# Fitting an antibody to an aspartate-rich loop

A loop crowded with aspartates is an awkward thing to bind. Its carboxylates are comfortable in water, and any partner that covers them must make up for the water it displaces. Such a loop lies at the centre of this site on a bacterial DUF7508 domain-containing protein, and the binder is an antibody Fv. All structures and binding changes described here are computed predictions rather than laboratory observations.

The target sequence: MAVRMTKSWRPLTALEVDGLAGHLGVFQLGNDDGDIVQIGCANARTRFGLREMLRAALAEPPHGATCFRIESTMAYRTRYTELLQAYWHDHATLPPGNDDDPDRLGRLRPA

The starting Fv: VH: EVQLVESGGGLVQPGGSLRLSCAASGFTFRDYYIHWVRQAPGKGLEWVASINVKKGSTSYADSVKGRFTISADTSKNTAYLQMNSLRAEDTAVYYCARARNSFDPDVKDHTLIYWGQGTLVTVSS VL: DIQMTQSPSSLSASVGDRVTITCRASQSISSYLAWYQQKPGKAPKLLIYSASNLRSGVPSRFSGSRSGTDFTLTISSLQPEDFATYYCQQALSLPATFGQGTKVEIK

Residues are numbered sequentially along each chain, not by an antibody numbering scheme. Each trial mutates the running best, initially the starting Fv, and is compared with it.

## 1. Heavy-chain N101G and I113A

In CDR-H3, Asn101 makes a backbone-to-backbone hydrogen bond with target Asp33, rests against Gly34 and hydrogen-bonds to Asp35. Heavy-chain Ile113 lies against target Asp32 and Asp33. Gain, loss or no change from trimming both?

A large predicted loss. The variant cannot be placed reliably on the target. Glycine may loosen the loop and alanine may leave a gap, but their effects cannot be separated.

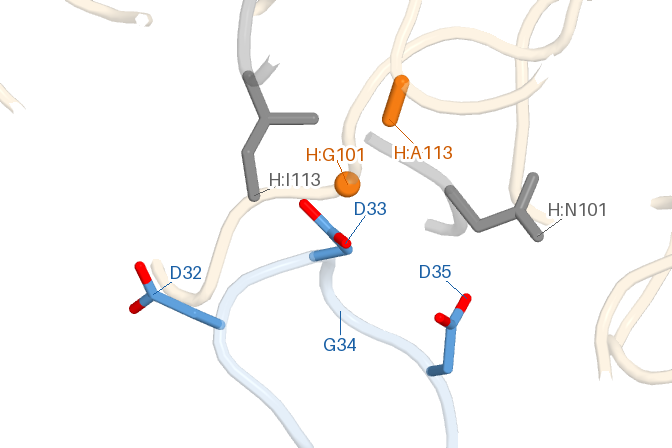
Heavy-chain N101G and I113A beside target Asp32 through Asp35, with old side chains gray, new ones orange and target residues blue. The close-ups each come from a single predicted structure, whose polar contacts are dashed; a bond that most other predictions lack is treated as absent in the text.

## 2. Light-chain R55L and S56F

In CDR-L2, Arg55 grazes target Asp32, and Ser56 hydrogen-bonds to it through the backbone. Which way do two hydrophobic replacements shift affinity?

Downward; predicted affinity drops sharply, and no trustworthy complex emerges. Greasy side chains and the loss of a positive charge probably make a poor setting for a carboxylate.

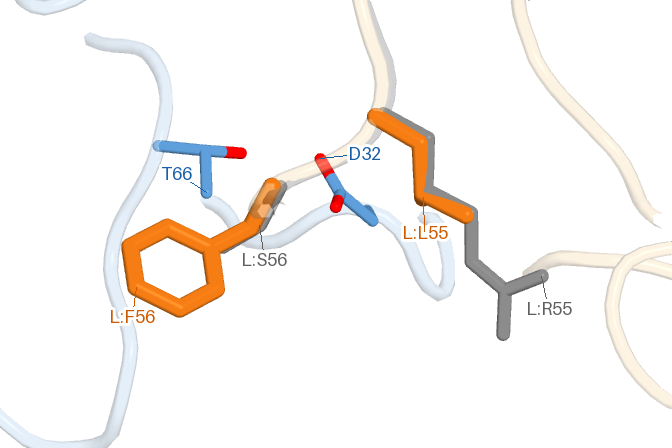
Light-chain R55L and S56F laid onto the earlier pose, with target Asp32 and Thr66.

## 3. Heavy-chain N101G, L112I and I113V

Within CDR-H3, Asn101 runs along target Asp33 to Asp35, Ile113 covers target Asp32 and Asp33, and Leu112 has no stable contact. Does this variant lose affinity?

Yes, it is predicted to lose a great deal, and its binding geometry is uncertain. As in trial 1, glycine is paired with a smaller residue at heavy-chain 113, so either could be responsible, as could L112I.

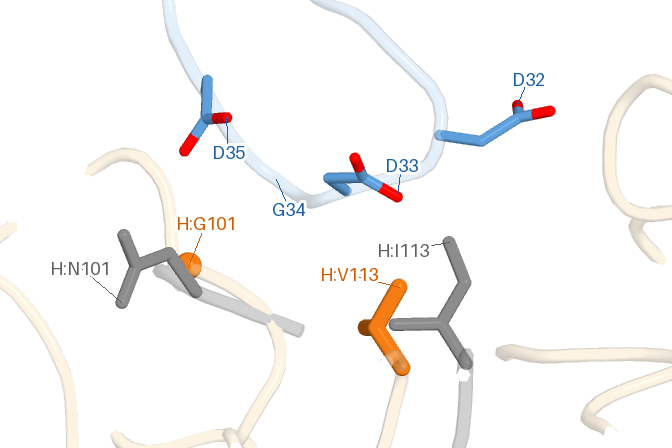
Heavy-chain N101G and I113V with target Asp32 through Asp35.

## 4. Heavy-chain V53T and H110Y

Neither Val53 in CDR-H2 nor His110 in CDR-H3 touches the target consistently. Are these mutations predicted to strengthen or weaken binding?

They are predicted to weaken it greatly, leaving no dependable pose. Direct contacts do not explain this, though a change in loop shape is possible.

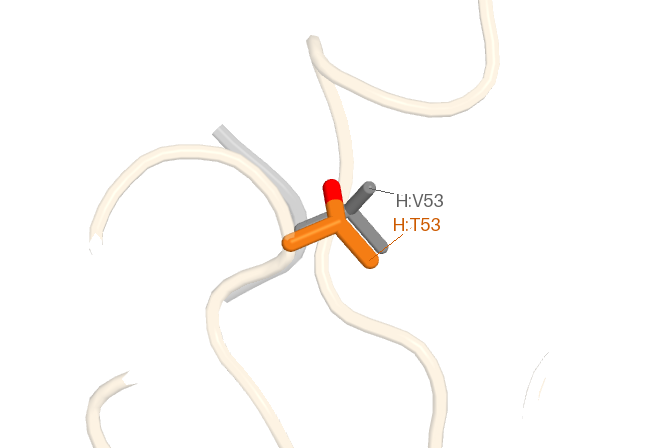
Heavy-chain V53T laid onto the earlier pose, with no target residue close enough to draw.

## 5. Heavy-chain N101S and V107S

Asn101 hydrogen-bonds to target Asp33 and Asp35, while Val107, further along CDR-H3, has no regular partner. Gain, loss or no change from two serines?

A predicted loss. Heavy-chain Ser101 only brushes target Gly34, and the pose shifts. Heavy-chain Arg100 gains contacts with target Asn31 and Gly34, but Arg98 trades its salt bridge to target Asp33 for a hydrogen bond to that residue's backbone. Heavy-chain Phe103 also leaves target Trp9 and Gly30. Serine may be too small to hold CDR-H3 in register.

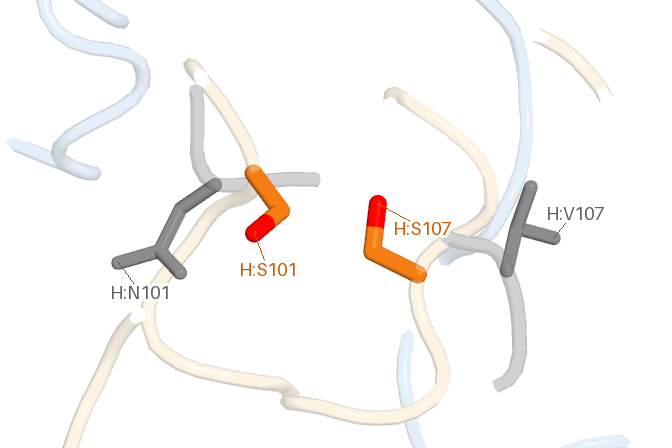
Heavy-chain N101S and V107S, with the old binder laid onto the new pose and no target residue near enough to draw.

## 6. Heavy-chain Y32R and light-chain L54I

Tyr32 in CDR-H1 hydrogen-bonds to target Asp35, and Leu54 in CDR-L2 skims target Asp32. In which direction does affinity move?

Upward; predicted affinity rises, and this becomes the running best. Heavy-chain Arg32 forms a salt bridge with target Asp35 and a hydrogen bond to the backbone of Asp33, while light-chain Ile54 makes no lasting contact. A long cationic side chain beside an acidic loop is a plausible explanation, although the trial does not isolate it.

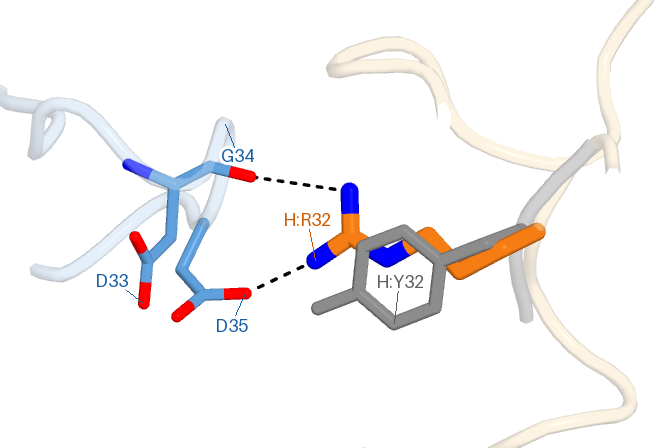
Heavy-chain Y32R with target Asp33, Gly34 and Asp35, the old binder laid onto the new pose.

## 7. Heavy-chain D106E and Y114H

In CDR-H3, Asp106 lightly touches target Ala2 and Thr6, while Tyr114 both leans on and hydrogen-bonds to target Asp33. Does the variant lose affinity?

Yes, computed affinity falls. Heavy-chain His114 keeps the hydrogen bond but loses the packing, and Glu106 finds no stable partner. The smaller ring may cover the target's aspartate less well.

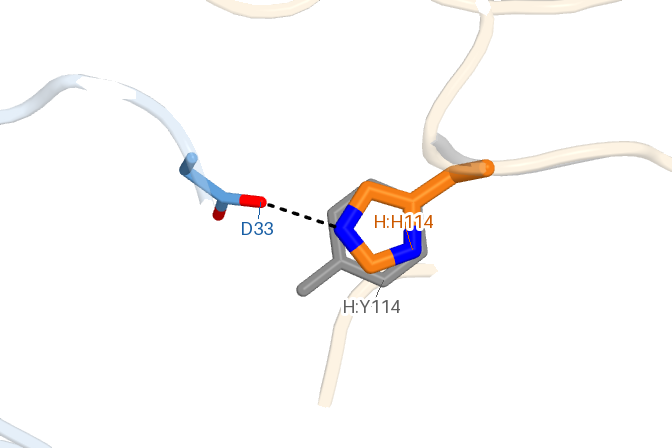
Heavy-chain Y114H with target Asp33, the old binder laid onto the new pose.

## 8. Heavy-chain R32Y and V107A

Arg32 in CDR-H1 engages target Asp35 and the Asp33 backbone. Val107 in CDR-H3 now grazes target Arg4, Met5 and Thr6. Should restoring tyrosine and shortening valine strengthen or weaken binding?

The prediction is much weaker binding. Heavy-chain Tyr32 offers target Asp35 a hydrogen bond in place of a salt bridge, and Ala107 only skims target Thr6. New packing between heavy-chain Phe103 and target His91 does not compensate. This fits a role for the arginine's charge, though V107A may contribute.

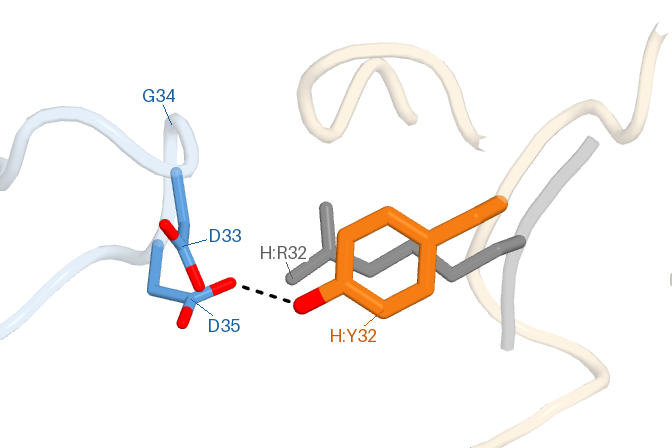
Heavy-chain R32Y with target Asp33, Gly34 and Asp35.

## 9. Heavy-chain R32Y and I113V, light-chain S30D

Heavy-chain Arg32 holds target Asp33 and Asp35, and Ile113 rests on target Asp32. Ser30 in CDR-L1 has no consistent contact. Gain, loss or no change from all three mutations?

A large predicted loss, with no reliable placement of the Fv. Removing a positive charge and adding a negative one probably suits this acidic site poorly, and valine may also pack less fully.

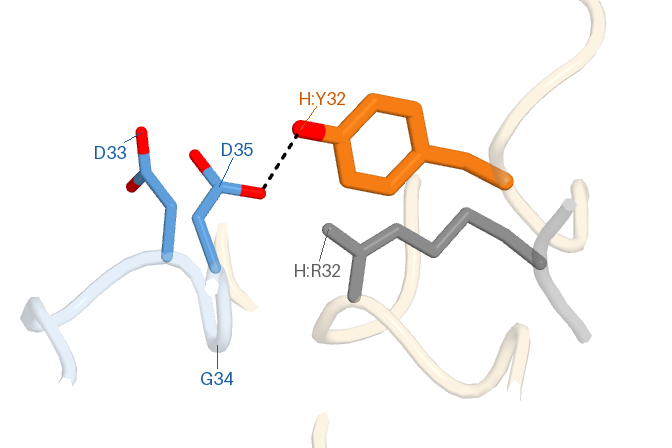
Heavy-chain R32Y beside target Asp33, Gly34 and Asp35.

## 10. Heavy-chain D106L and light-chain S50M

Asp106 in CDR-H3 just reaches target Ala2 and Thr6, and Ser50 in CDR-L2 brushes target Trp9. Which way does affinity go when both become hydrophobic?

Downward, and steeply, in the prediction. Heavy-chain Leu106 and Val107 settle against target Thr6, while light-chain Met50 has no lasting contact. The contacts do not explain the drop, but they show that extra packing need not improve a design.

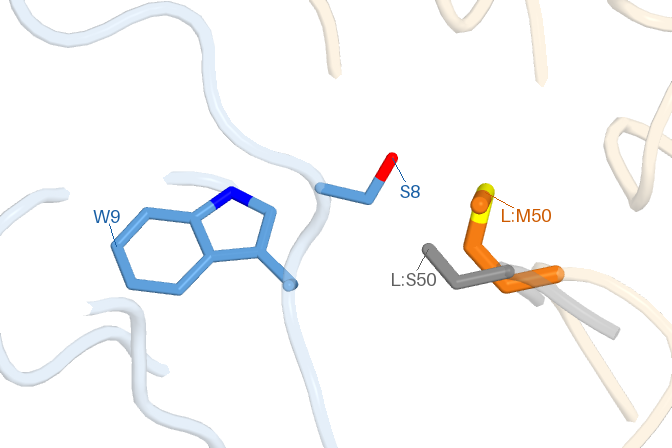
Light-chain S50M with target Ser8 and Trp9.

## 11. Heavy-chain N101K and light-chain R55K

In the running best, Asn101 of CDR-H3 no longer holds a stable contact, while Arg55 of CDR-L2 lies against target Asp32. Are two lysines predicted to strengthen or weaken binding?

They are predicted to strengthen it, and both are carried forward. Heavy-chain Lys101 recovers the backbone hydrogen bond with target Asp33 and the packing against Gly34. Light-chain Lys55 stays on target Asp32, and heavy-chain Phe103 now reaches target Ile36. Unlike glycine or serine, lysine brings length and positive charge to heavy-chain 101, which may help seat the loop, although either mutation could account for the gain.

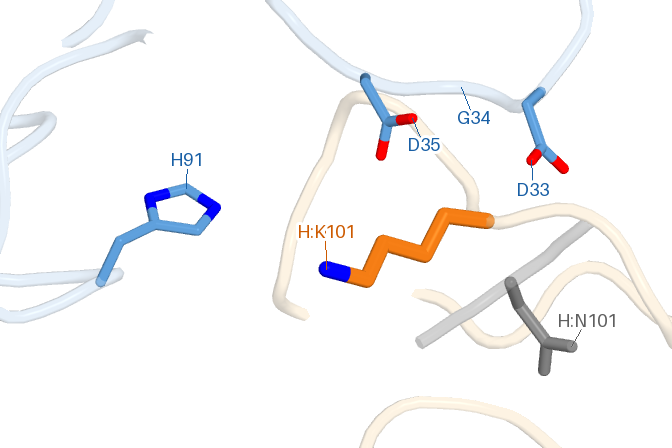
Heavy-chain N101K with target Asp33, Gly34, Asp35 and His91, the old binder laid onto the new pose.

## 12. Heavy-chain P105L and Y114T, light-chain Y49L

In CDR-H3, Pro105 sits against target Arg4 and Asp90, and Tyr114 now only grazes target Asp33. Light-chain framework Tyr49 covers and hydrogen-bonds to target Asp32. Does this variant lose affinity?

Yes, modelled affinity falls a long way, and the pose shifts. Heavy-chain Leu105 and Thr114 disengage, and light-chain Leu49 scarcely reaches target Asp32. Heavy-chain Arg32 loses a salt bridge with target Asp33, and Phe103 slips off target Trp9 and Gly30. Proline's rigidity and the tyrosines' broad rings may all help position the Fv.

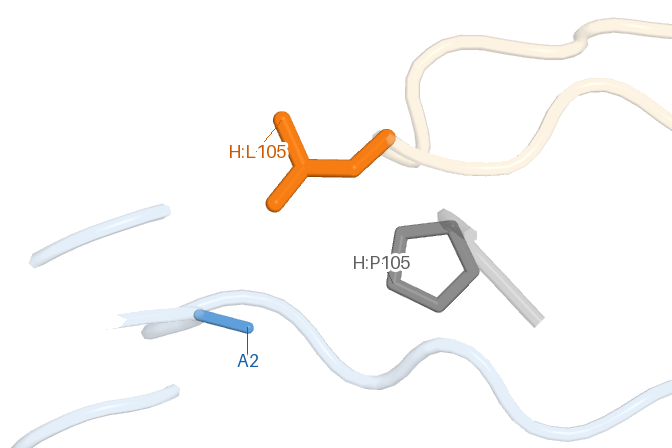
Heavy-chain P105L with target Ala2, the old binder laid onto the new pose.

## 13. Heavy-chain L112I and I113L, light-chain I54L

In CDR-H3, Ile113 lies against target Asp32 and Asp33, while Leu112 has no regular contact. Ile54 in CDR-L2, which reverts here to leucine, skims target Asp32. Gain, loss or no change from swapping these isomers?

A predicted gain, giving a new running best. Heavy-chain Leu113 covers the same aspartates, and the other two residues make no stable contact. Elsewhere, heavy-chain Asp106 gains a salt bridge with target Arg4, while light-chain Ser56 adds a hydrogen bond to target Asp32 and meets Thr66. Hydrogen bonds from heavy-chain Arg32 to the target's Asp33 backbone and from light-chain Tyr49 to target Asp32 disappear. Changing shape at constant size may subtly reposition the neighbouring loops.

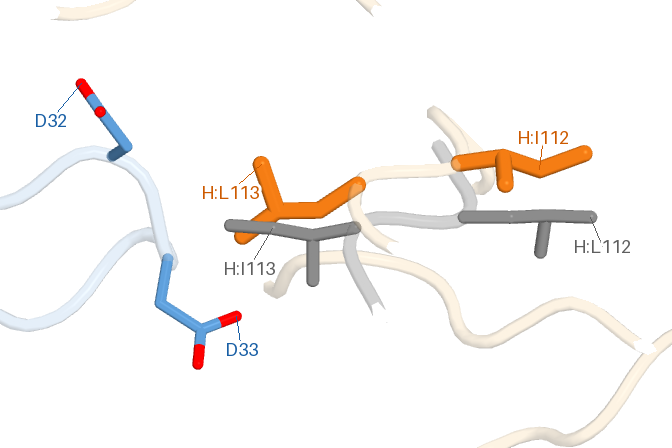
Heavy-chain I113L and L112I with target Asp32 and Asp33.

## 14. Heavy-chain F103L and D106E, light-chain S56T

Phe103 of CDR-H3 nestles among target Trp9, Gly30, Gly34, Asp35, Ile36 and Cys67. Heavy-chain Asp106 pairs with target Arg4, and Ser56 of CDR-L2 contacts target Asp32 and Thr66. In which direction do these mutations shift affinity?

Downward; predicted affinity drops sharply. Heavy-chain Leu103 and Glu106 have no steady partners, and Lys101 loses a salt bridge with target Asp35. Light-chain Thr56 keeps the hydrogen bonds to target Asp32 but leaves Thr66. The shifted pose gains hydrogen bonds along the acidic loop, apparently too little to replace the aromatic packing and ion pairs.

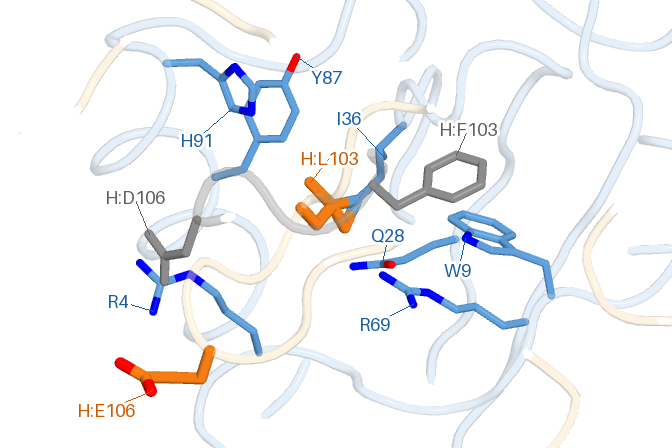
Heavy-chain F103L and D106E with target residues including Arg4, Trp9 and Ile36.

## What this target wants

The overall best is the design from trial 13, predicted to bind far better than the start. It carries heavy-chain Y32R, N101K, L112I and I113L, plus light-chain R55K.

Its sequence: VH: EVQLVESGGGLVQPGGSLRLSCAASGFTFRDRYIHWVRQAPGKGLEWVASINVKKGSTSYADSVKGRFTISADTSKNTAYLQMNSLRAEDTAVYYCARARKSFDPDVKDHTILYWGQGTLVTVSS VL: DIQMTQSPSSLSASVGDRVTITCRASQSISSYLAWYQQKPGKAPKLLIYSASNLKSGVPSRFSGSRSGTDFTLTISSLQPEDFATYYCQQALSLPATFGQGTKVEIK

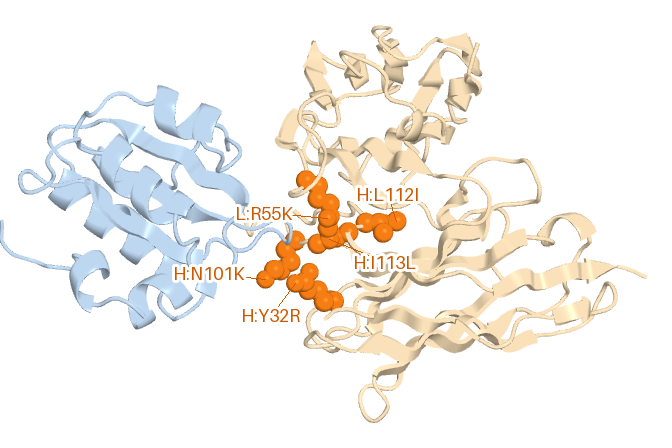
The final complex, with the target pale blue, the binder pale orange and side chains that differ from the start as orange spheres.

The predictions favor long, positive side chains around the acidic loop. Heavy-chain Arg32 and Arg98 end up in salt bridges with target Asp33, Lys101 pairs with target Asp35, and Arg100 hydrogen-bonds to the backbone of target Asp32. At target Arg4 the charges reverse, and heavy-chain Asp106 is the partner.

They also favor close packing: an aromatic ring at heavy-chain 103 for the patch around target Trp9, Ile36 and Cys67, proline at heavy-chain 105, and a leucine-sized residue at heavy-chain 113. Around target Asp32, they favor the polar light-chain residues Tyr49, Lys55 and Ser56.

Because the mutations come in groups, the warnings are inferences. The predictions argue against shrinking heavy-chain 101, 113 or 114, replacing heavy-chain Phe103 or Asp106, removing positive charge near the acidic loop, and making the light-chain contacts with target Asp32 greasy. Even residues with no direct contact deserve care, since changing them can carry a large predicted cost.